Redesigning a nanobody against a Streptomyces DUF5133 protein

The target was a DUF5133 domain-containing protein from Streptomyces, or possibly one domain of it: MLMAHPSVLRELIDRYETLRRLCASAGGVHERRRMDDVTYTLCVTTGTREIEAALRAAQRQLTGTLPEGGGPALRV

The starting binder was this nanobody: EVQLVESGGGLVQPGGSLRLSCAASGFTVSSTPMSWVRQAPGKGLEWIGRIFSDGSTDYNPSLKSLVTISRDNSKNTLYLQMNSLRAEDTATYYCATFLPNPDTGRKRVYWGQGTTVTVSS

Structure prediction before any mutation:
């Protein structure tokens, strides 16, 4: 399976978690825009529609565990 | 409602060129970033690139010399130009965008159904 490089996925997850914490503490418009950007990047990189699914897919790739039927949501 | 419909796929000879289209409805293509992604048979997803609202583009470095993303705002359509096609470019090509889900208000990715490109002699 061809997926984003593990270091890129790890960086995206770390950035998402940082921004999530900032937004939870009443982050401003700039932090929310950055959150949207990283969420979009995680979703398109993992072939998912929502951040929760994107994080699960990215984590599975980083641990080398992929469910047989749990590949990217847009598999045709 | 948001819909994305890819077209322009088909059989092409190695060395050939092809332009794919992504017709959008329910939103304006210039109002949100849009992306192209592909999936070869039996493989994972490979991000191709993205065009931002201001028209600037960002590409996967390994594909940058082979592809060009553009749009036509009067037709509300996103394009992917591919050149010097090879067998490894055989894949289903999808467009995607990031917009609010009307049911929840939270942003999510909307995907097209894909268009299949086969590069074979």
């Amino acid at each position: 399976m061809l997926m984003a490089h593990p270091s890129v996925l790890r960086e995206l997850i770390d950035r998402y978690e940082t921004l999530r914490r900032l937004c939870a503490s009443a982050g401003g418009v700039h932090e929310r825009r950055r959150m949207d950007d990283v969420t979009y990047t995680l979703c398109v990189t993992t072939g998912t529609r929502e951040i929760e699914a994107a994080l699960r897919a990215a984590q599975r790739q980083l641990t080398g565990t992929l469910p047989e039927g749990g590949g990217p949501a847009l598999r045709v | 409602e948001v819909q994305l419909v890819e077209s322009g796929g088909g059989l092409v000879q190695p060395g050939g060129s092809l332009r794919l289209s992504c017709a959008a409805s329910g939103f304006t293509v210039s109002s949100t970033p849009m992306s192209w992604v592909r999936q070869a048979p039996g493989k994972g997803l490979e991000w191709i690139g993205r065009i931002f609202s201001d028209g600037s583009t960002d590409y996967n470095p390994s594909l940058k010399s082979l592809v060009t993303i553009s749009r036509d705002n009067s037709k509300n359509t996103l394009y992917l130009q591919m050149n010097s096609l090879r067998a490894e470019d055989t894949a289903t090509y999808y467009c995607a965008t990031f917009l609010p889900n009307p049911d929840t208000g939270r942003k999510r990715v909307y995907w097209g159904q894909g268009t299949t490109v086969t590069v074979s002699s």

The site centered on a helical stretch of the target carrying D36, T39, Y40, C43 and V44, and ran through the loop of G47, T48 and R49 to E52. The nanobody met it mainly with its third binding loop, CDR3, along with S35 in CDR1 and the framework residues L45 and W111. Numbering runs sequentially along each chain and follows no antibody scheme.

However plausible they look, all structures and binding effects here were computed, not measured. Each round made substitutions in the parent, meaning the best design up to that point.

Round 1 tried F98T+R106N+R108S in CDR3. The binder's F98 had rested against target D36, T39 and Y40, its R106 had formed a salt bridge with target E52, and its R108 had lain against target R49 despite their shared positive charge. With these substitutions, the predicted hold on the target loosened greatly. The variant could not be placed with confidence, and no single substitution could be blamed.

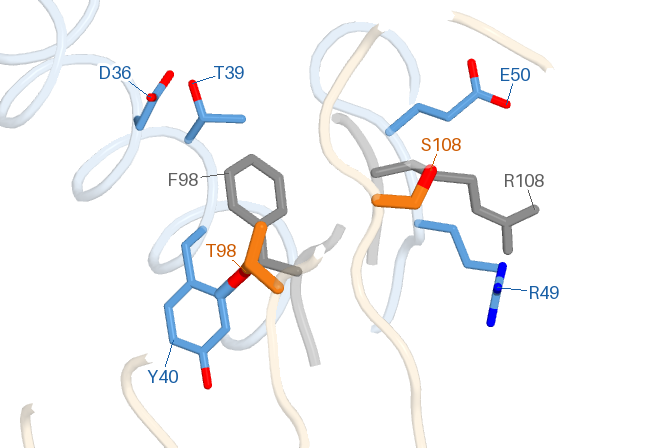
F98T and R108S near target D36, T39, Y40 and R49, with old side chains in gray, new ones in orange and target residues in blue. Here and below, any dashes link polar atoms that lie close in one sampled model; the discussion ignores those that don't recur across predictions.

Round 2 made F98L alone, replacing the ring that lay on target D36, T39 and Y40. The variant's modelled grip was looser than before, and no dependable bound structure emerged. Leucine is hydrophobic too, so this patch probably called for the breadth of an aromatic ring as well.

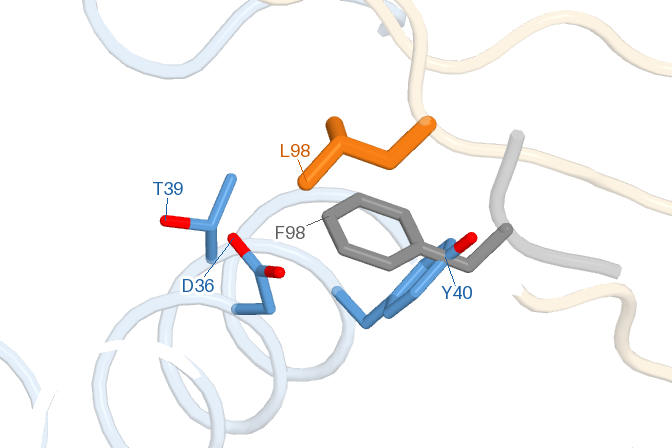
F98L beside target D36, T39 and Y40.

Round 3 combined P33R+F98W+N101D. In the binder, P33 of CDR1 had only grazed target Y40, F98 had covered target D36, T39 and Y40, and N101 of CDR3 had no lasting contact. Relative to the parent, the combination was predicted to favor complex formation, and it became the new parent.

R33 formed salt bridges with target D36 and D37 and leaned on D37 and Y40. W98 kept the old ring's packing and added a hydrogen bond to target D36. D101 stayed out of contact, and binder A96 lost a backbone hydrogen bond to target Y40. A positive charge and a hydrogen-bonding ring both plausibly suited this acidic stretch, though their contributions could not be separated.

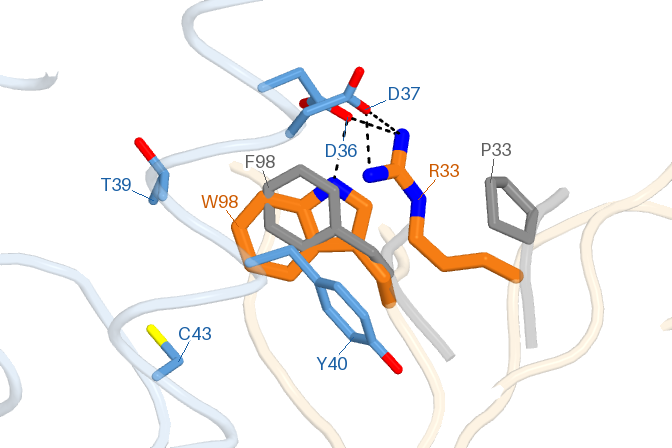
F98W and P33R with target D36, D37, T39 and Y40.

Round 4 tried S35Y+K107D+R108L. The binder's S35 had hydrogen-bonded to target Y40, its K107 had paired with target D36, and its R108 had pressed on target R49. The computed call was far worse, with no reliable placement on the target. Aspartate at 107 may have repelled target D36, but the other substitutions could also have mattered.

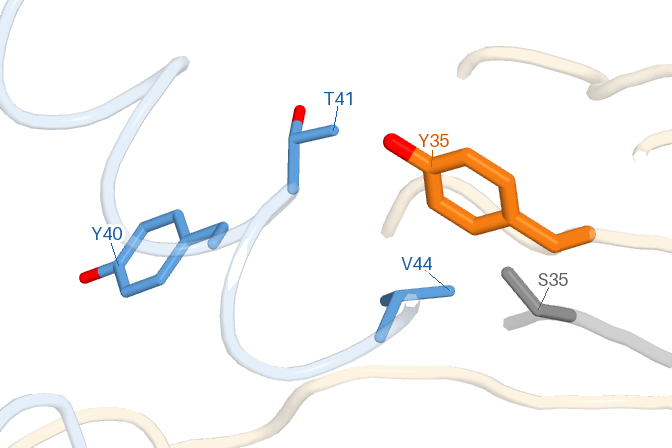
S35Y near target Y40, T41 and V44.

Round 5 made R33V+A96F. R33 had bridged to target D36 and D37, while A96, at the base of CDR3, had brushed target Y40 and V44. Benchmarked against the parent, the variant ranked far lower for predicted binding. Its position was uncertain, leaving lost charge pairing and crowding by the new ring as possible causes.

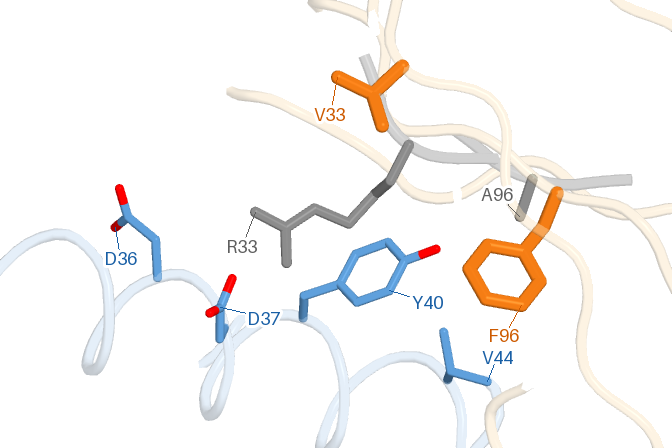
R33V and A96F with target D36, D37, Y40 and V44.

Round 6 tested W98V, replacing the tryptophan that spanned target D36, T39 and Y40. Predicted affinity declined steeply, and the complex could not be modelled confidently. Valine has neither a broad face nor a side-chain hydrogen-bond donor, and like leucine it probably covered too little of the helix.

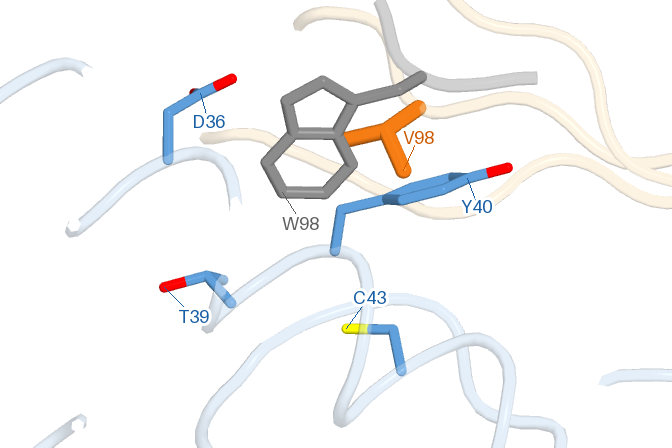
W98V laid onto the parent's pose, beside target D36, T39, Y40 and C43.

Round 7 paired S53R+R108L. S53, in CDR2, had made no consistent contact, and R108 had rested on target R49. With this pair, the modelled hold loosened sharply. L108 still packed against R49, and R53 found no partner. Binder L45 gained contact with target M3 and binder V109 a backbone hydrogen bond to R49, but binder R33 lost its bridge to target D36 and S35 its backbone bond to target Y40. The interface may have shifted at the expense of CDR1, through either substitution.

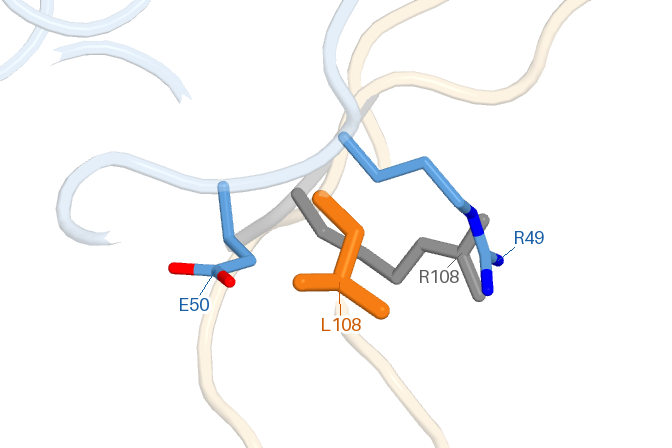
R108L next to target R49 and E50.

Round 8 made R108G alone, removing the side chain that lay along target R49. The variant's predicted grip was much looser than before. Glycine hardly reached R49. Relieving the like-charge contact apparently did not repay the lost packing, and glycine may also have made CDR3 too flexible.

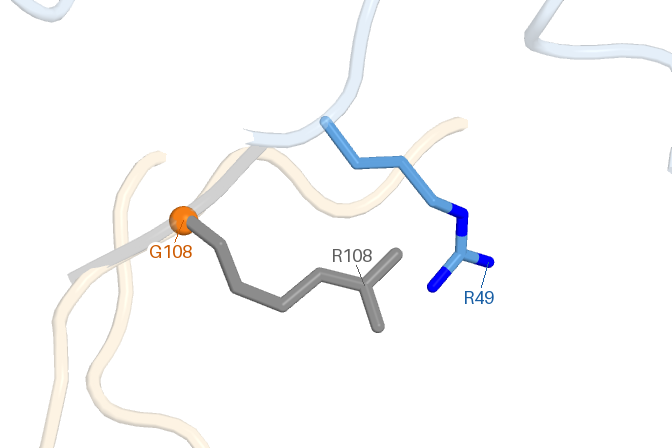
R108G next to target R49.

Round 9 tested A96Y, at the alanine that lightly touched target Y40 and V44. Relative to the parent, it was predicted to strongly disfavor complex formation, and it gave no trustworthy arrangement of the chains. There was probably no room for a ring, since a light contact need not mean an empty pocket.

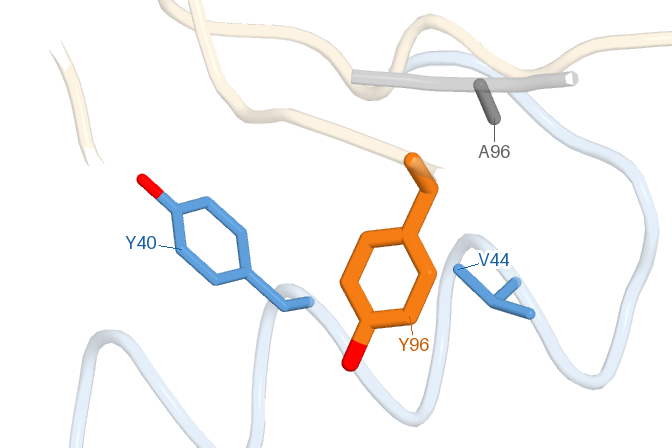
A96Y near target Y40 and V44.

Round 10 combined M34I+S35Y+K107R. M34 had skimmed target Y40, S35 had hydrogen-bonded to it, and K107 had bridged to target D36. The call on predicted binding was worse. I34 remained marginal, while Y35 packed against target Y40 and V44 and hydrogen-bonded to T41. Binder R33 and A96 gained backbone bonds to Y40, but R107 scarcely reached target D36, and R33 lost its bridge there. The lost charge pairing may have outweighed the new contacts.

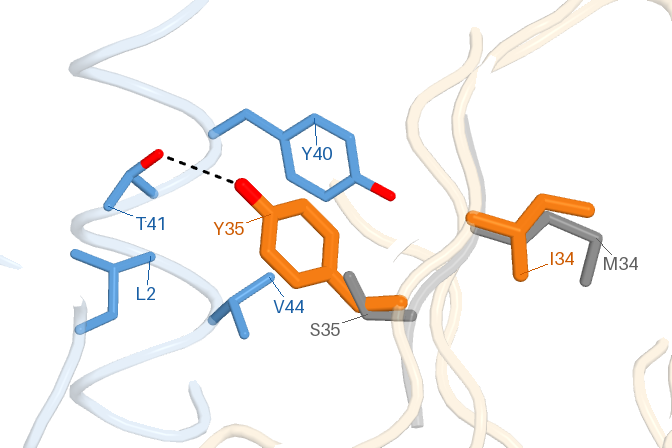
S35Y and M34I with target L2, Y40, T41 and V44.

Round 11 made V109E. This CDR3 valine had nestled against target Y40, C43, V44 and R49, its backbone hydrogen-bonded to that of R49. Set against the parent, the variant ranked far lower for computed binding and had no convincing bound position. Burying a charge in a largely hydrophobic patch was the likely cost.

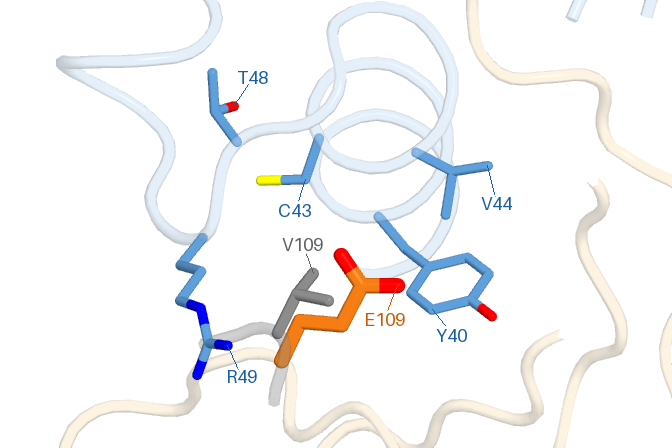
V109E among target Y40, C43, V44, T48 and R49.

Round 12 tried M34F+A96T+R108E. M34 had grazed target Y40, A96 had grazed Y40 and V44, and R108 had lain on target R49. Expected affinity declined sharply. Glutamate might have seemed a natural partner for R49, but there was no reliable structure to show such a pairing, and the bulkier residues at 34 and 96 clouded the cause.

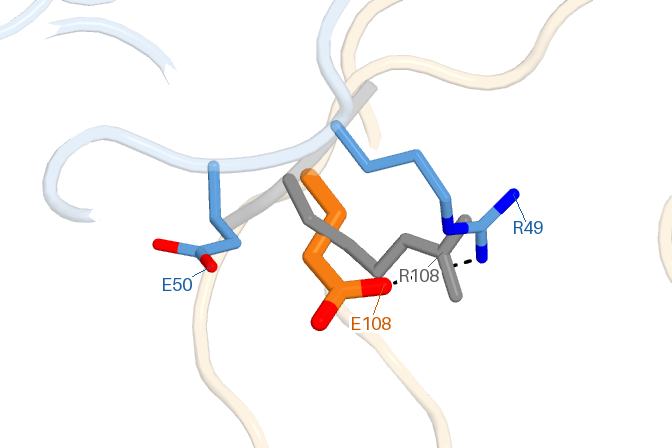
R108E beside target R49 and E50.

Round 13 paired R33F+R50K. R33 had engaged target D36, D37 and Y40, and the binder's R50, in CDR2, had hydrogen-bonded to target T41. With these substitutions, the predicted hold loosened greatly, and the binding geometry was unresolved. Phenylalanine cannot form salt bridges and lysine has less reach than arginine, so either could have contributed.

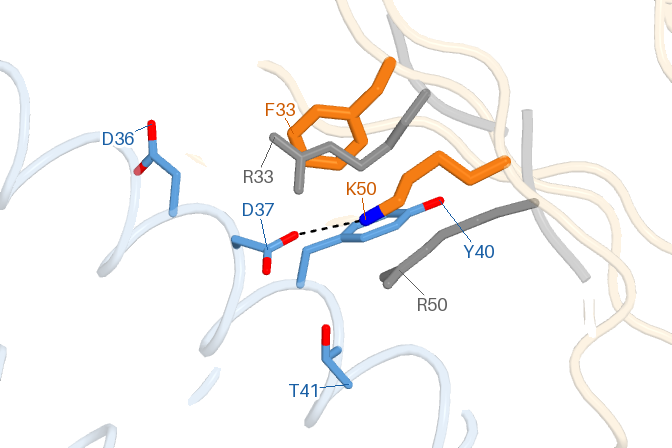
R33F and R50K with target D36, D37, Y40 and T41.

Round 14 made W98K+R108E, replacing the ring on target D36, T39 and Y40 and the arginine on target R49. The variant's computed grip was far looser than before, with no credible complex to inspect. On paper, each new charge complemented a target neighbor, but that apparently could not make up for the side chains removed.

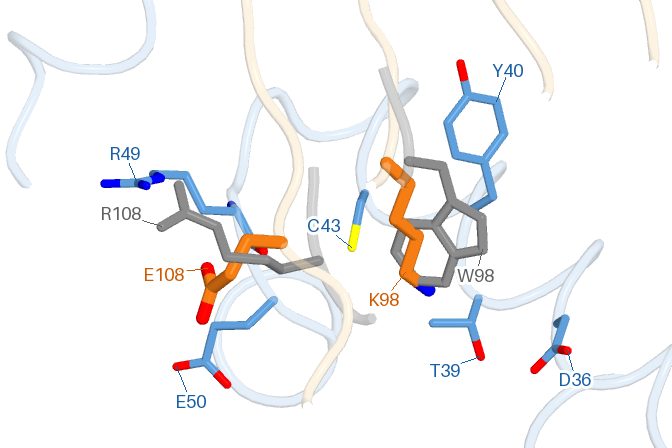
W98K and R108E with target D36, T39, Y40 and R49.

Round 15 tried M34S+L99G. M34 had only brushed target Y40, and L99, in CDR3, had no persistent contact. Relative to the parent, the pair was predicted to favor complex formation, and it was carried forward.

S34 still only brushed Y40, and G99 stayed clear of the target. Binder R33 even lost its bridge to target D36 and its packing against D37, and W98 lost its hydrogen bond to D36. The contacts did not explain the gain, though smaller side chains may have let the loops settle differently.

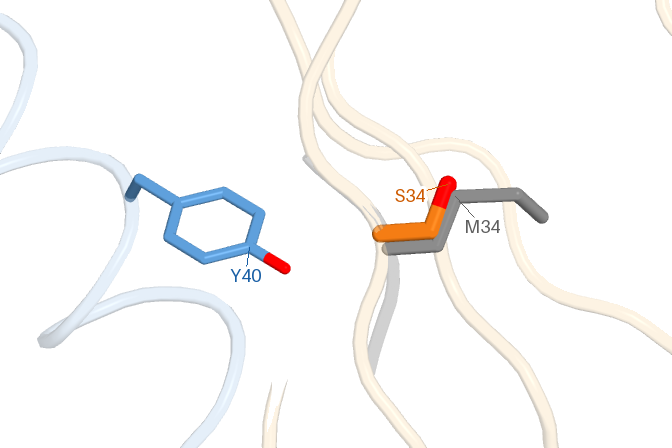
M34S near target Y40.

Round 16 made F52E, at a CDR2 position with no stable target contact. The computed call was better, and the variant became the parent. The binder's new E52 had no stable contact either, but in its framework L45 now touched target R75 and Y94 touched target G71. Any benefit was probably indirect, perhaps a small adjustment toward the target's C-terminal end.

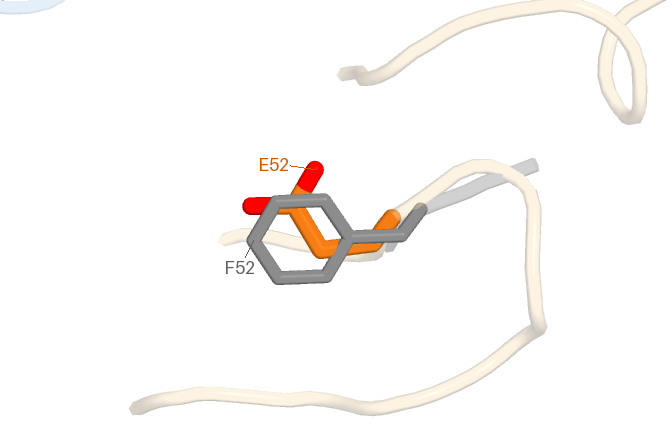
F52E, with no target residue near enough to be drawn.

Round 17 tested R108Y, again at the arginine lying along target R49. Benchmarked against the parent, it ranked lower for predicted binding. Y108 packed against target R49 and E50, binder R106 gained a bridge to E50, and binder R33 regained packing on target D37. Meanwhile, framework L45 lost contact with target R75 and W111 its packing on target T48. The ring may have replaced part of arginine's role while unsettling the framework contacts.

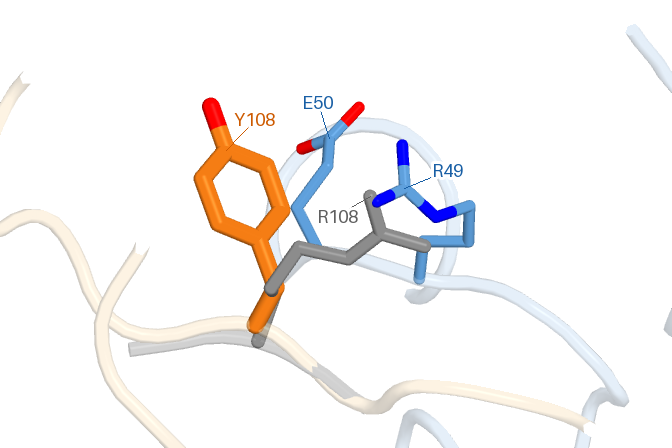
R108Y beside target R49 and E50.

Round 18 paired S35R+D58S. S35 had hydrogen-bonded to target Y40, while D58, in CDR2, had no regular partner on the target. Predicted affinity declined steeply. R35 packed against target Y40 and V44 and bonded to T41, and binder R33 and W98 recovered their links to target D36. However, binder L45, V109 and W111 lost packing on target R75, V44 and T48, respectively. As with tyrosine earlier, a large residue at 35 may have made its contacts at the expense of others, though neither was tested alone.

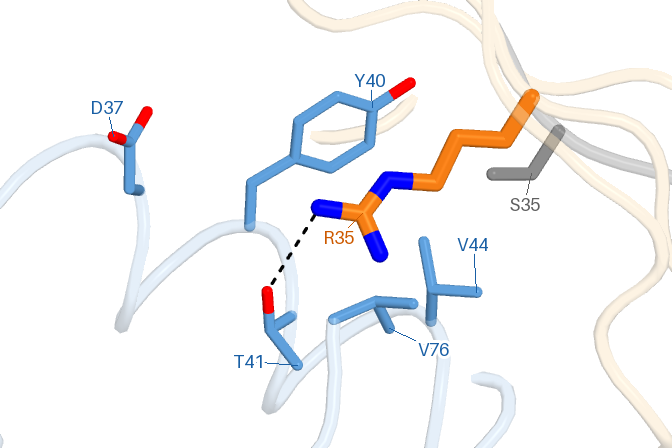
S35R with target D37, Y40, T41 and V44.

Round 19 made V109F, at the valine seated against target Y40, C43 and V44 and backbone-bonded to R49. With this substitution, the modelled hold loosened greatly, and the binder could not be positioned reliably. Together with the glutamate result, this suggested a snug site that needed a side chain both nonpolar and compact.

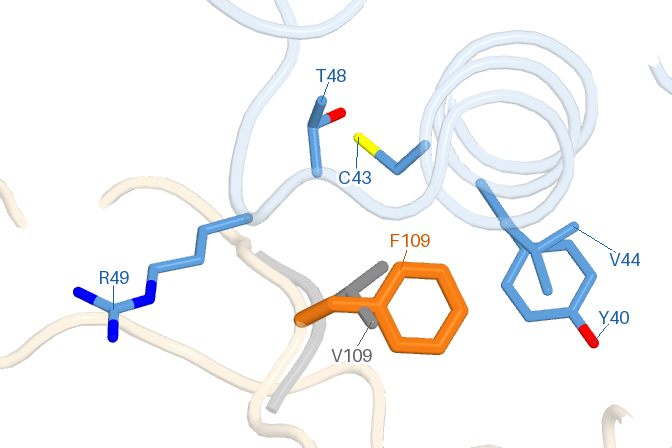
V109F among target Y40, C43, V44, T48 and R49.

The best design overall came from round 16 and carried P33R+M34S+F52E+F98W+L99G+N101D. It ranked far above the start for predicted binding, and its interface was modelled with confidence.

Its sequence was: EVQLVESGGGLVQPGGSLRLSCAASGFTVSSTRSSWVRQAPGKGLEWIGRIESDGSTDYNPSLKSLVTISRDNSKNTLYLQMNSLRAEDTATYYCATWGPDPDTGRKRVYWGQGTTVTVSS

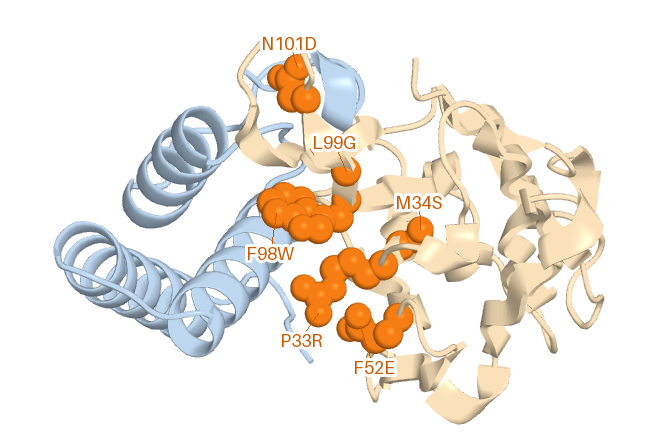
The whole final complex, with the target in pale blue, the binder in pale orange and side chains that differ from the start as orange spheres.

The predictions favored a binder built around target Y40 and its acidic neighbors. That meant a broad aromatic residue at binder position 98, tryptophan in the best design, and a compact valine at 109 against target Y40, C43 and V44. Small residues appeared to suit 96 and, less certainly, 35. Around this core, binder R33, K107 and R106 paired with target D37, D36 and E52, respectively, and binder R50 rested on Y40. Arginine remained preferred at 108 despite lying beside target R49. Framework L45, Y94 and W111 extended the interface toward target P72.

The predictions also favored smaller residues at 34 and 99, tested together, and glutamate at binder position 52, all with little or no direct contact. They argued against shrinking the ring at 98, adding bulk at 35, 96 or 109, burying a charge at 109, giving up the basic residues facing the acidic helix, and replacing R108 merely because it sat near a like charge.